Side-chain swaps in a minibinder against a plasmid stabilization system protein

The target is a plasmid stabilization system protein from Verrucomicrobiota, or possibly one domain of it. The site spans an N-terminal strand, two neighboring helices, a spot on another strand and the C-terminal loop.

Target sequence: MKPIGVHAEAMEELADAMAFYESRAAGLGIDLQEKVDAAFARIQQSPEAWPPHKRGRFRKFFVERFPYVVFYLELPESILIVAIAHASRRPDYWTRRRVAE

Starting minibinder, 88 residues: MKFEFTIFADDGGFTPERIKKLIKLIEKFKKELKKEIREREKHPKDEEDREEIRTLKILLYMYDQMLKSLKELLKMKEKKEKKKKKKQ

This is the structural model for those sequences.
């Protein structure tokens, strides 16, 4: 299985989301992290199985039970998580993020 | 089976201060998770509860990996700053 790299801004998005949900109810931010970890694992196991995003090379995975989408790119030797985006945010705000080769 | 990951960033924009803030937030969640694991371990009710404890321990390992990766990213940004000064 290919190693996963996570863009620091995607990690920041996750942490911010966790803080928001934890402020709503104790443990809810931890629940979100658990579902995102499960999403990463499913992407790692079958990176080609999930829907493409528009015409580019990015794919998306809808996080279970939470309104978040994981955007990622499969490279020859790695999988890069470029965004963990709330579904209500402006589309494609993350596409300017640079990925290592 | 635990998955592993690294954290990467563009050269601009993601400052050491943003990284430090993120580290503190994750350390807070790690502390909260440790408390939850300890409380659940006192009185496990059934096999489902023990399975949940195992899941939480996997998540704790993930927080440790996140922290390790962010701390290394911070060190790398500091090294790049020193090298840029030398080349000027």
């Amino acid at each position: 299985m290919k190693p996963i790299g996570v863009h620091a801004e995607a990690m920041e998005e996750l942490a911010d989301a966790m803080a928001f949900y934890e402020s709503r109810a104790a443990g809810l931010g931890i629940d979100l992290q658990e579902k995102v970890d499960a999403a990463f694992a499913r992407i790692q196991q079958s990176p080609e199985a999930w829907p493409p995003h528009k015409r580019g090379r990015f794919r998306k995975f809808f996080v279970e039970r939470f309104p978040y989408v994981v955007f990622y790119l499969e490279l020859p030797e790695s999988i890069l998580i470029v965004a963990i985006a709330h579904a209500s945010r402006r589309p494609d705000y993350w596409t300017r993020r640079r990925v290592a080769e | 089976m635990k998955f592993e990951f690294t954290i990467f960033a563009d050269d601009g924009g993601f400052t050491p201060e943003r990284i430090k803030k993120l580290i503190k937030l994750i350390e807070k969640f790690k502390k909260e998770l440790k408390k939850e694991i300890r409380e659940r371990e006192k009185h496990p009710k059934d096999e489902e509860d023990r399975e949940e404890i195992r899941t939480l321990k996997i998540l704790l390992y993930m927080y440790d990996q996140m922290l390790k990766s962010l701390k290394e990213l911070l060190k790398m940004k500091e090294k790049k700053e020193k090298k840029k000064k030398k080349k000027q």

The binder pairs its strand with target Ile4 to Ala8 and lays two helices against the target's helices. Every structure and outcome here is computed, and none is measured. Each variant is made from the running best and compared with it.

1. Leu59Phe is strongly disfavored by the calculation. Leu59, in the binder's second helix, rests against target Gln33, whereas the variant cannot be placed reliably on the target. The rigid ring may be too bulky for the space between the helices.

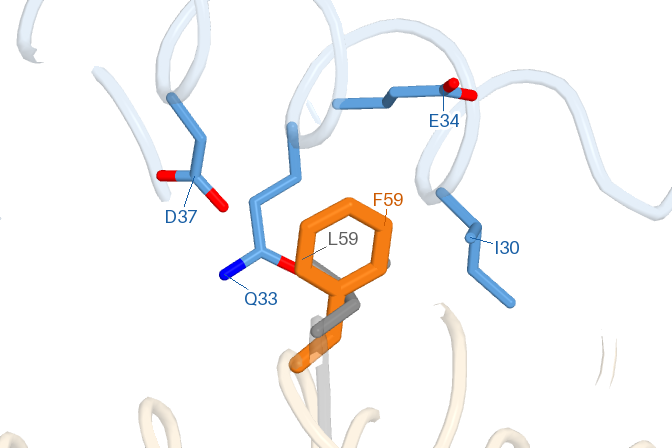
Leu59Phe near target Ile30, Gln33, Glu34 and Asp37, with the old side chain gray, the new one orange and target residues blue. The close-ups each come from a single predicted structure, whose polar contacts are dashed; the discussion ignores those that don't recur across predictions.

2. The calculation also heavily disfavors Thr6Lys. Binder Thr6 pairs with target Ile4 and Val6 through backbone hydrogen bonds, and the variant has no dependable binding mode. Lysine offers the same backbone groups, so these contacts do not explain the loss.

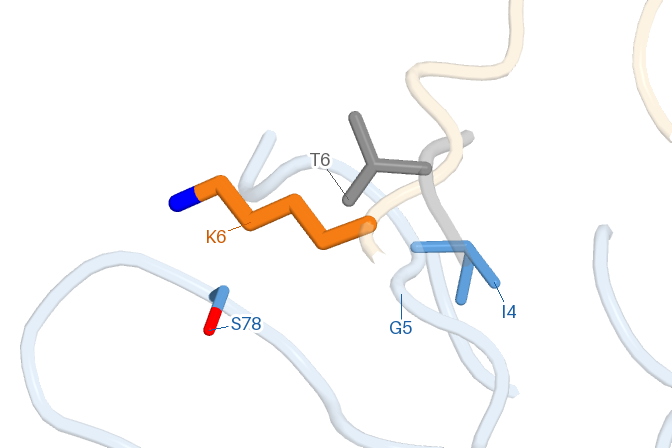
Thr6Lys beside target Ile4, Gly5 and Ser78.

3. Ile7Leu is disfavored by a wide margin. Ile7 reaches from the binder's strand to target Ala8 and Met11, and with leucine the docking becomes uncertain. Since the two are isomers, shape or isoleucine's greater preference for strands probably matters.

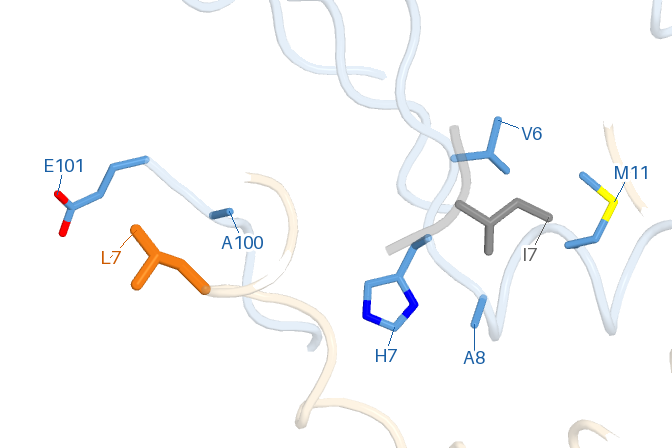
Ile7Leu overlaid on the earlier design's pose, with target Val6, His7, Ala8 and Met11.

4. Leu22Val comes out strongly disfavored. Leu22, in the binder's first helix, lies against target Met11 and Glu12, while the variant yields no trustworthy complex. Valine is shorter and less suited to helices, and either could contribute.

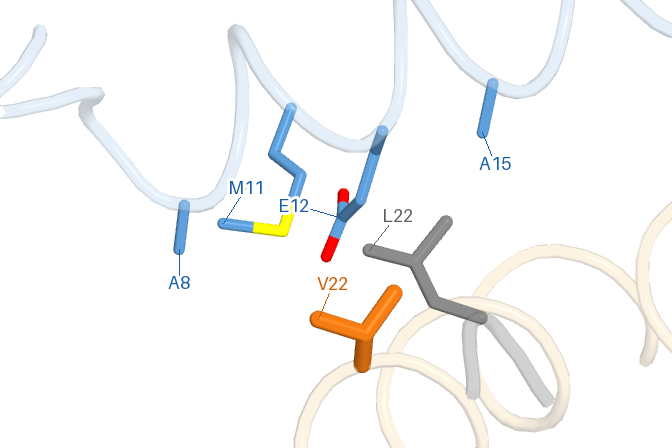
Leu22Val facing target Ala8, Met11, Glu12 and Ala15.

5. Phe5Ile is favored and becomes the running best. In the binder's strand, Phe5 touches target Ile4, Val6 and Met11, of which isoleucine keeps only Ile4. However, binder Leu59 gains contact with target Glu34, and binder Tyr63 gains a hydrogen bond to target Gln33. The smaller, strand-friendly residue may let the second helix settle more comfortably.

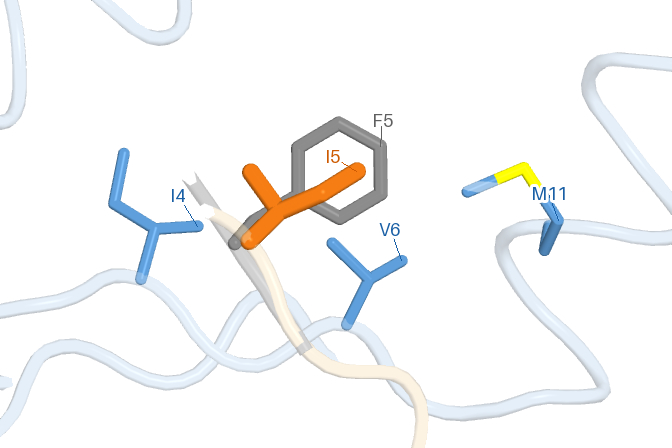
Phe5Ile beside target Ile4, Val6 and Met11.

6. The calculation sharply disfavors Ile7Lys. Isoleucine covers target Ala8 and Met11, and the lysine variant cannot be positioned with confidence. Charge suits this nonpolar patch poorly, but leucine also fares badly, which suggests a need for isoleucine's particular shape.

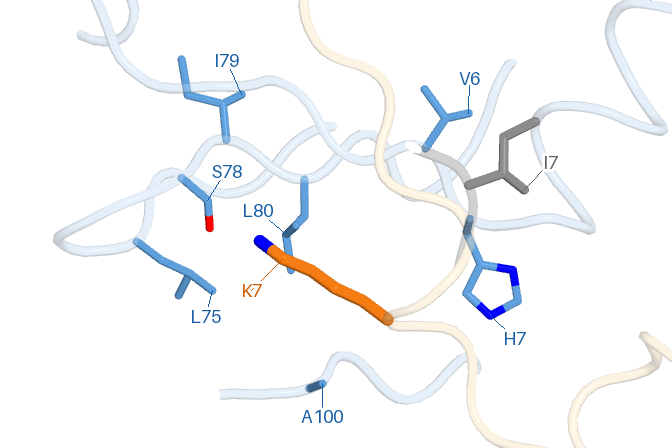
Ile7Lys overlaid on the earlier design's pose, with target Val6, His7, Leu75 and Leu80.

7. Thr6Gln is disfavored. Glutamine keeps the backbone pairing with target Val6 but loses it with Ile4. Binder Ile5 also shifts from target Ile4 to Val6, and binder Leu33 loses touch with target Ile30. The cost may come from loosening one end of the paired strands.

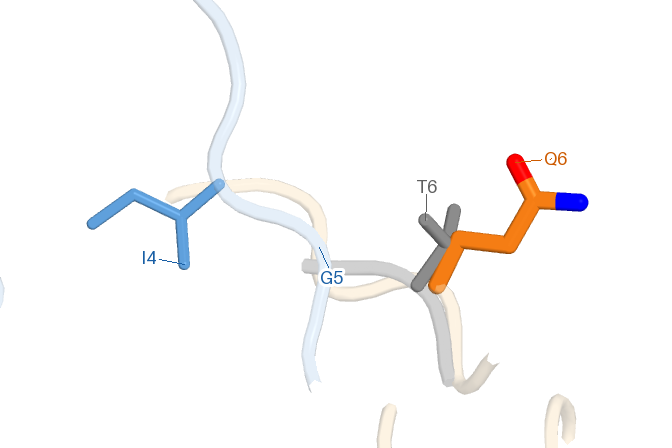
Thr6Gln next to target Ile4 and Gly5.

8. Lys21Arg is favored by the calculation and joins Phe5Ile in the running best. Lys21, in the binder's first helix, has no steady target partner, while arginine forms salt bridges with target Glu12 and Asp16. Its broad guanidinium group seems well suited to spanning acids one helical turn apart. Meanwhile, binder Phe29 gains contact with target Ile30, and binder Leu22 loses it with target Met11.

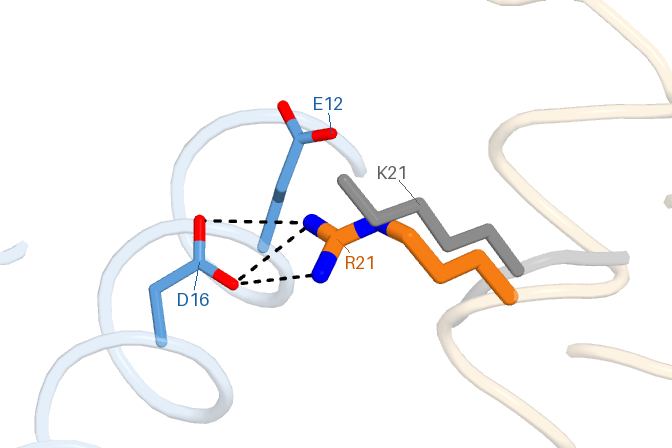
Lys21Arg with target Glu12 and Asp16.

9. Phe14Ser is heavily disfavored. From a binder loop, Phe14 covers target Ala8, Glu9 and Glu12, and with serine no reliable complex emerges. A small polar group probably cannot replace the ring's broad contact with the start of this helix.

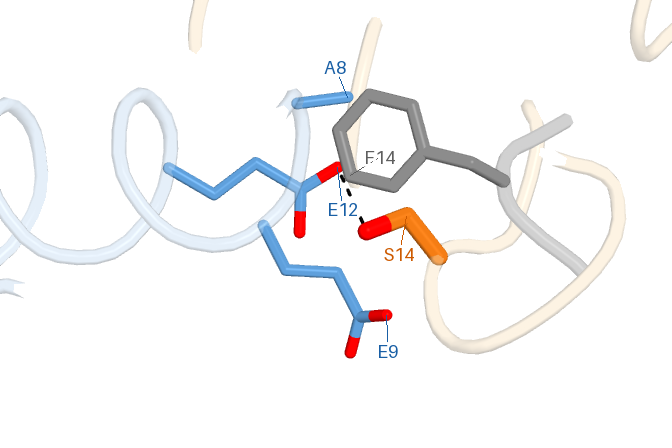
Phe14Ser beside target Ala8, Glu9 and Glu12.

10. Pro44Ala leaves the result about the same and is not kept. Neither residue makes steady contact with the target from this binder loop, which appears to tolerate losing proline's rigidity.

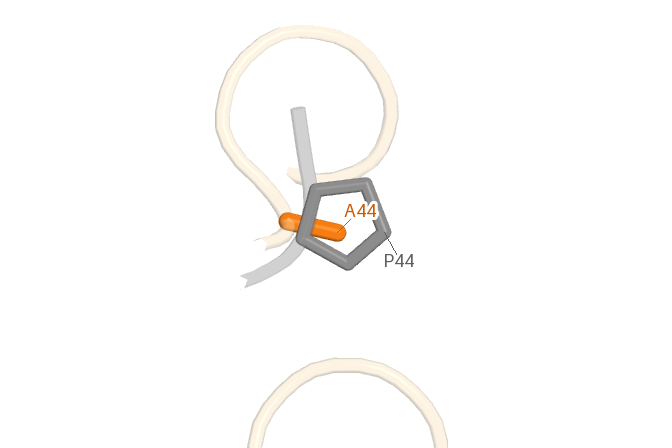
Pro44Ala, with no target residue close enough to draw.

11. The calculation disfavors Asp64Ser. Neither side chain, in the binder's second helix, consistently touches the target, yet binder Phe29 loses contact with target Ile30. An indirect effect on the binder's helices is possible, but the cause is unclear.

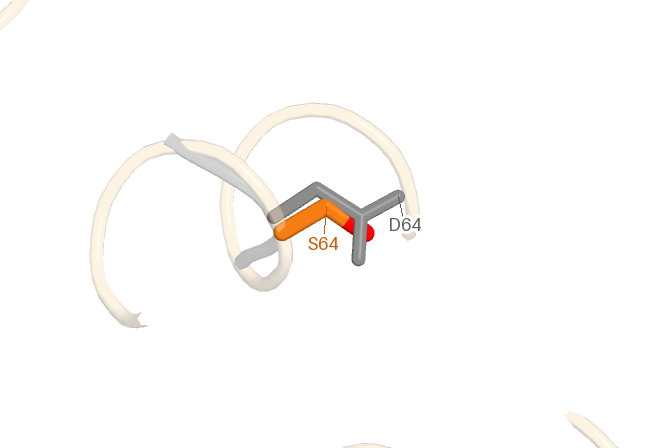
Asp64Ser, with no target residue near enough to show.

12. Arg21Tyr is disfavored, so arginine stays. Tyrosine makes a hydrogen bond to target Asp16 in place of the salt bridges to Glu12 and Asp16. Taken with the original lysine, this suggests that both positive charge and arginine's geometry count.

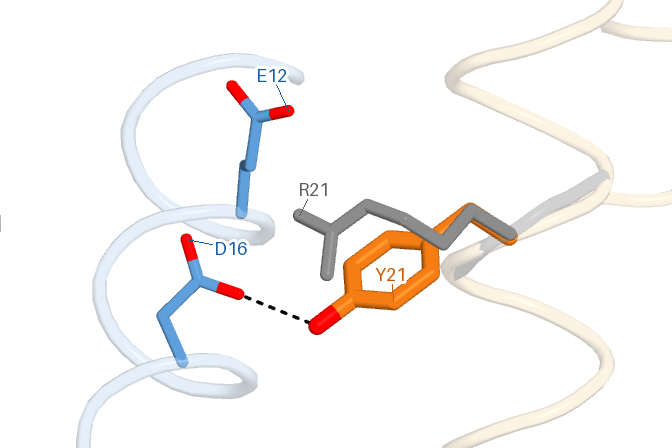
Arg21Tyr with target Glu12 and Asp16.

13. Met66Gln is disfavored by a large margin. Met66, in the binder's second helix, meets target Met11, while the variant's placement is uncertain. Glutamine has similar length, so the likely problem is its polar amide in a hydrophobic contact.

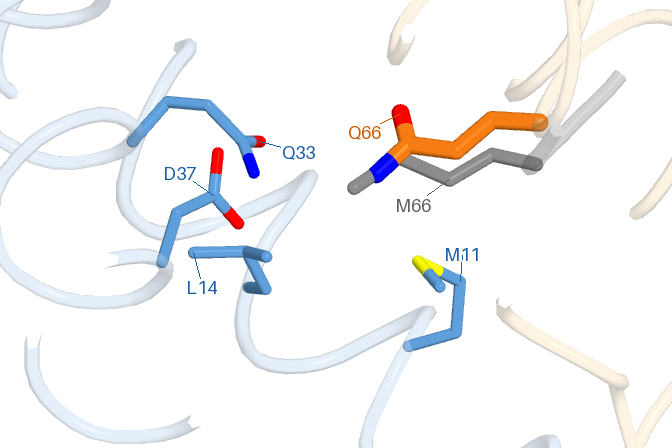
Met66Gln among target Met11, Leu14, Gln33 and Asp37.

14. The calculation favors Leu25Ile, which is carried forward with Phe5Ile + Lys21Arg. In the binder's first helix, Leu25 touches target Ala15 and Ala19, and isoleucine keeps only Ala15. Binder Leu22 regains target Met11, while binder Thr55 loses target Glu34. A subtle reseating of the helix may be responsible, though the contacts do not settle it.

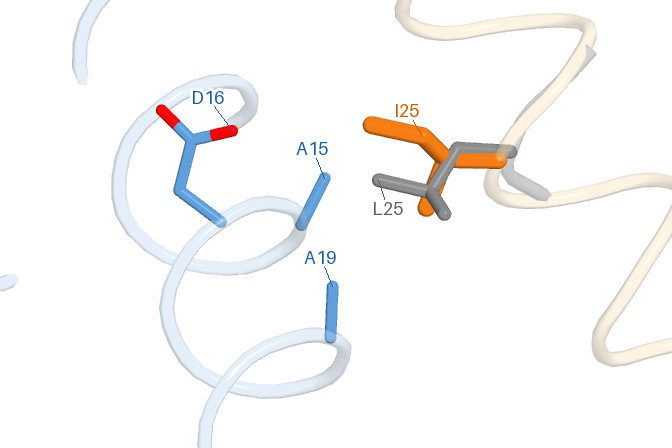
Leu25Ile facing target Ala15, Asp16 and Ala19.

15. Glu32Leu makes little difference and is not retained. Glu32, in the binder's first helix, has no steady target contact in the running best, whereas leucine leans against target Glu22. An added nonpolar contact with this charged residue apparently offers little.

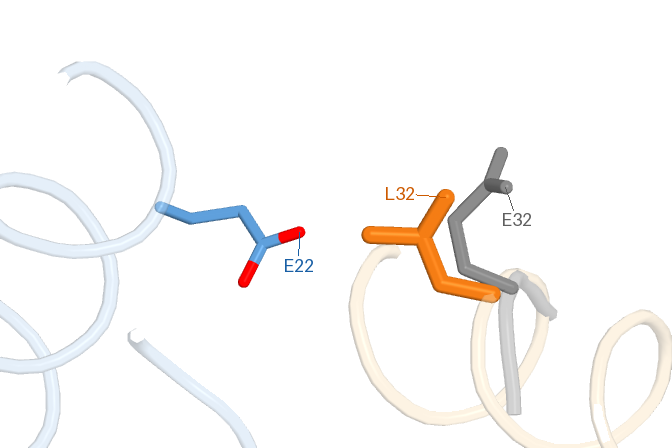
Glu32Leu near target Glu22.

16. Thr6Lys, tried on the current running best, is neither favored nor disfavored, and threonine stays. Both residues make the backbone hydrogen bonds to target Ile4 and Val6. The same swap is very costly in the starting design, so Phe5Ile + Lys21Arg + Leu25Ile seems to make the binder more tolerant, with no one swap isolated as the cause.

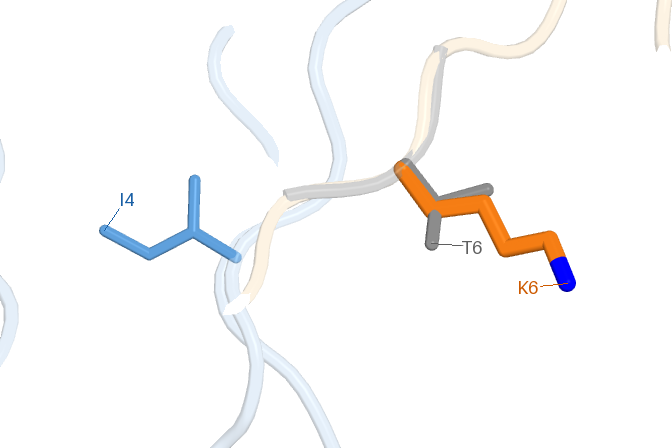
Thr6Lys beside target Ile4.

17. Phe8Lys is strongly disfavored. Phe8, in the binder's strand, nestles among target Gly5, Val6, His7, Leu80 and Val99 while its backbone pairs with Val6 and Ala8. The variant has no convincing docked arrangement, probably because a flexible, charged chain cannot fill this largely nonpolar pocket as a ring does.

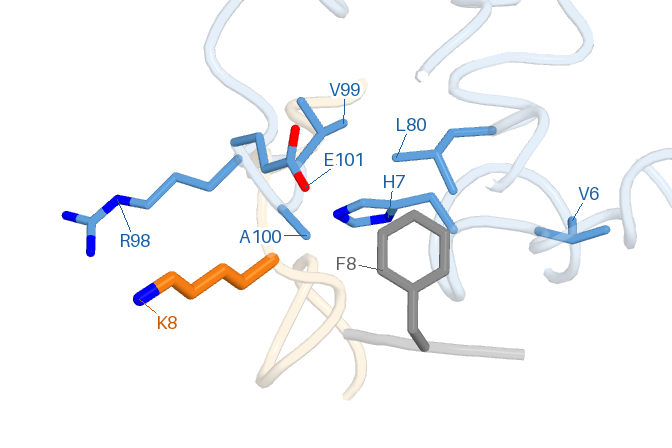
Phe8Lys overlaid on the earlier design's pose, with target Val6, His7, Leu80 and Val99.

18. Arg18His comes out disfavored. Arg18, in the binder's first helix, forms a salt bridge with target Glu12, which histidine only grazes. Being shorter and mostly neutral, histidine likely lacks both the reach and the charge.

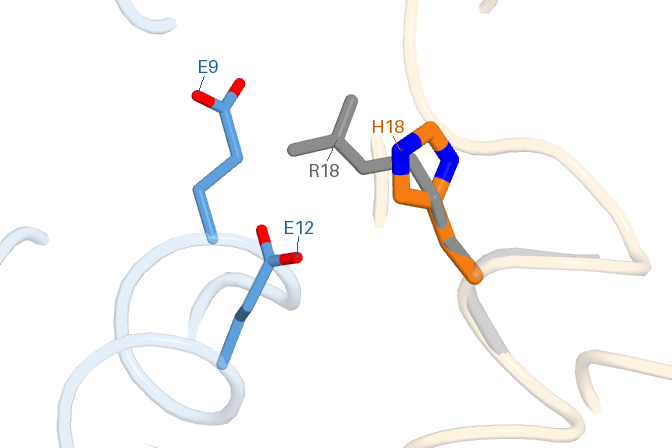
Arg18His near target Glu9 and Glu12.

The best design overall is Phe5Ile + Lys21Arg + Leu25Ile. The calculation strongly favors it over the start and predicts its interface with confidence.

Final sequence: MKFEITIFADDGGFTPERIKRLIKIIEKFKKELKKEIREREKHPKDEEDREEIRTLKILLYMYDQMLKSLKELLKMKEKKEKKKKKKQ

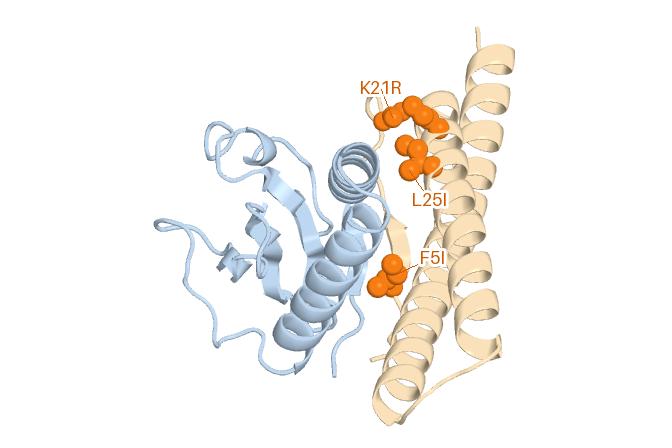
The final complex, with the target pale blue, the binder pale orange and the side chains of Ile5, Arg21 and Ile25 as orange spheres.

The predictions favor a binder strand paired with target Ile4 to Ala8, carrying isoleucine at positions 5 and 7 and the Phe8 ring against target Leu80 and Val99. Binder position 6 contributes through its backbone, and threonine is the safest residue tried. Along the target's first helix, they favor nonpolar cover from binder Phe14, Leu22, Ile25 and Met66, with Arg18 paired to target Glu12 and Arg21 to both Glu12 and Asp16. Binder Leu59 suits the surface at target Gln33 and Glu34. Binder Phe3, Asp10, Phe29, Met62 and Tyr63 also line the modelled interface, but are untested.

The changes to avoid, by these predictions, are polar or charged replacements at binder positions 7, 8, 14 and 66, a bulky ring at 59, and the loss of either arginine. Even Ile7Leu and Leu22Val are very costly, and Asp64 is better kept than changed to serine despite having no steady target contact.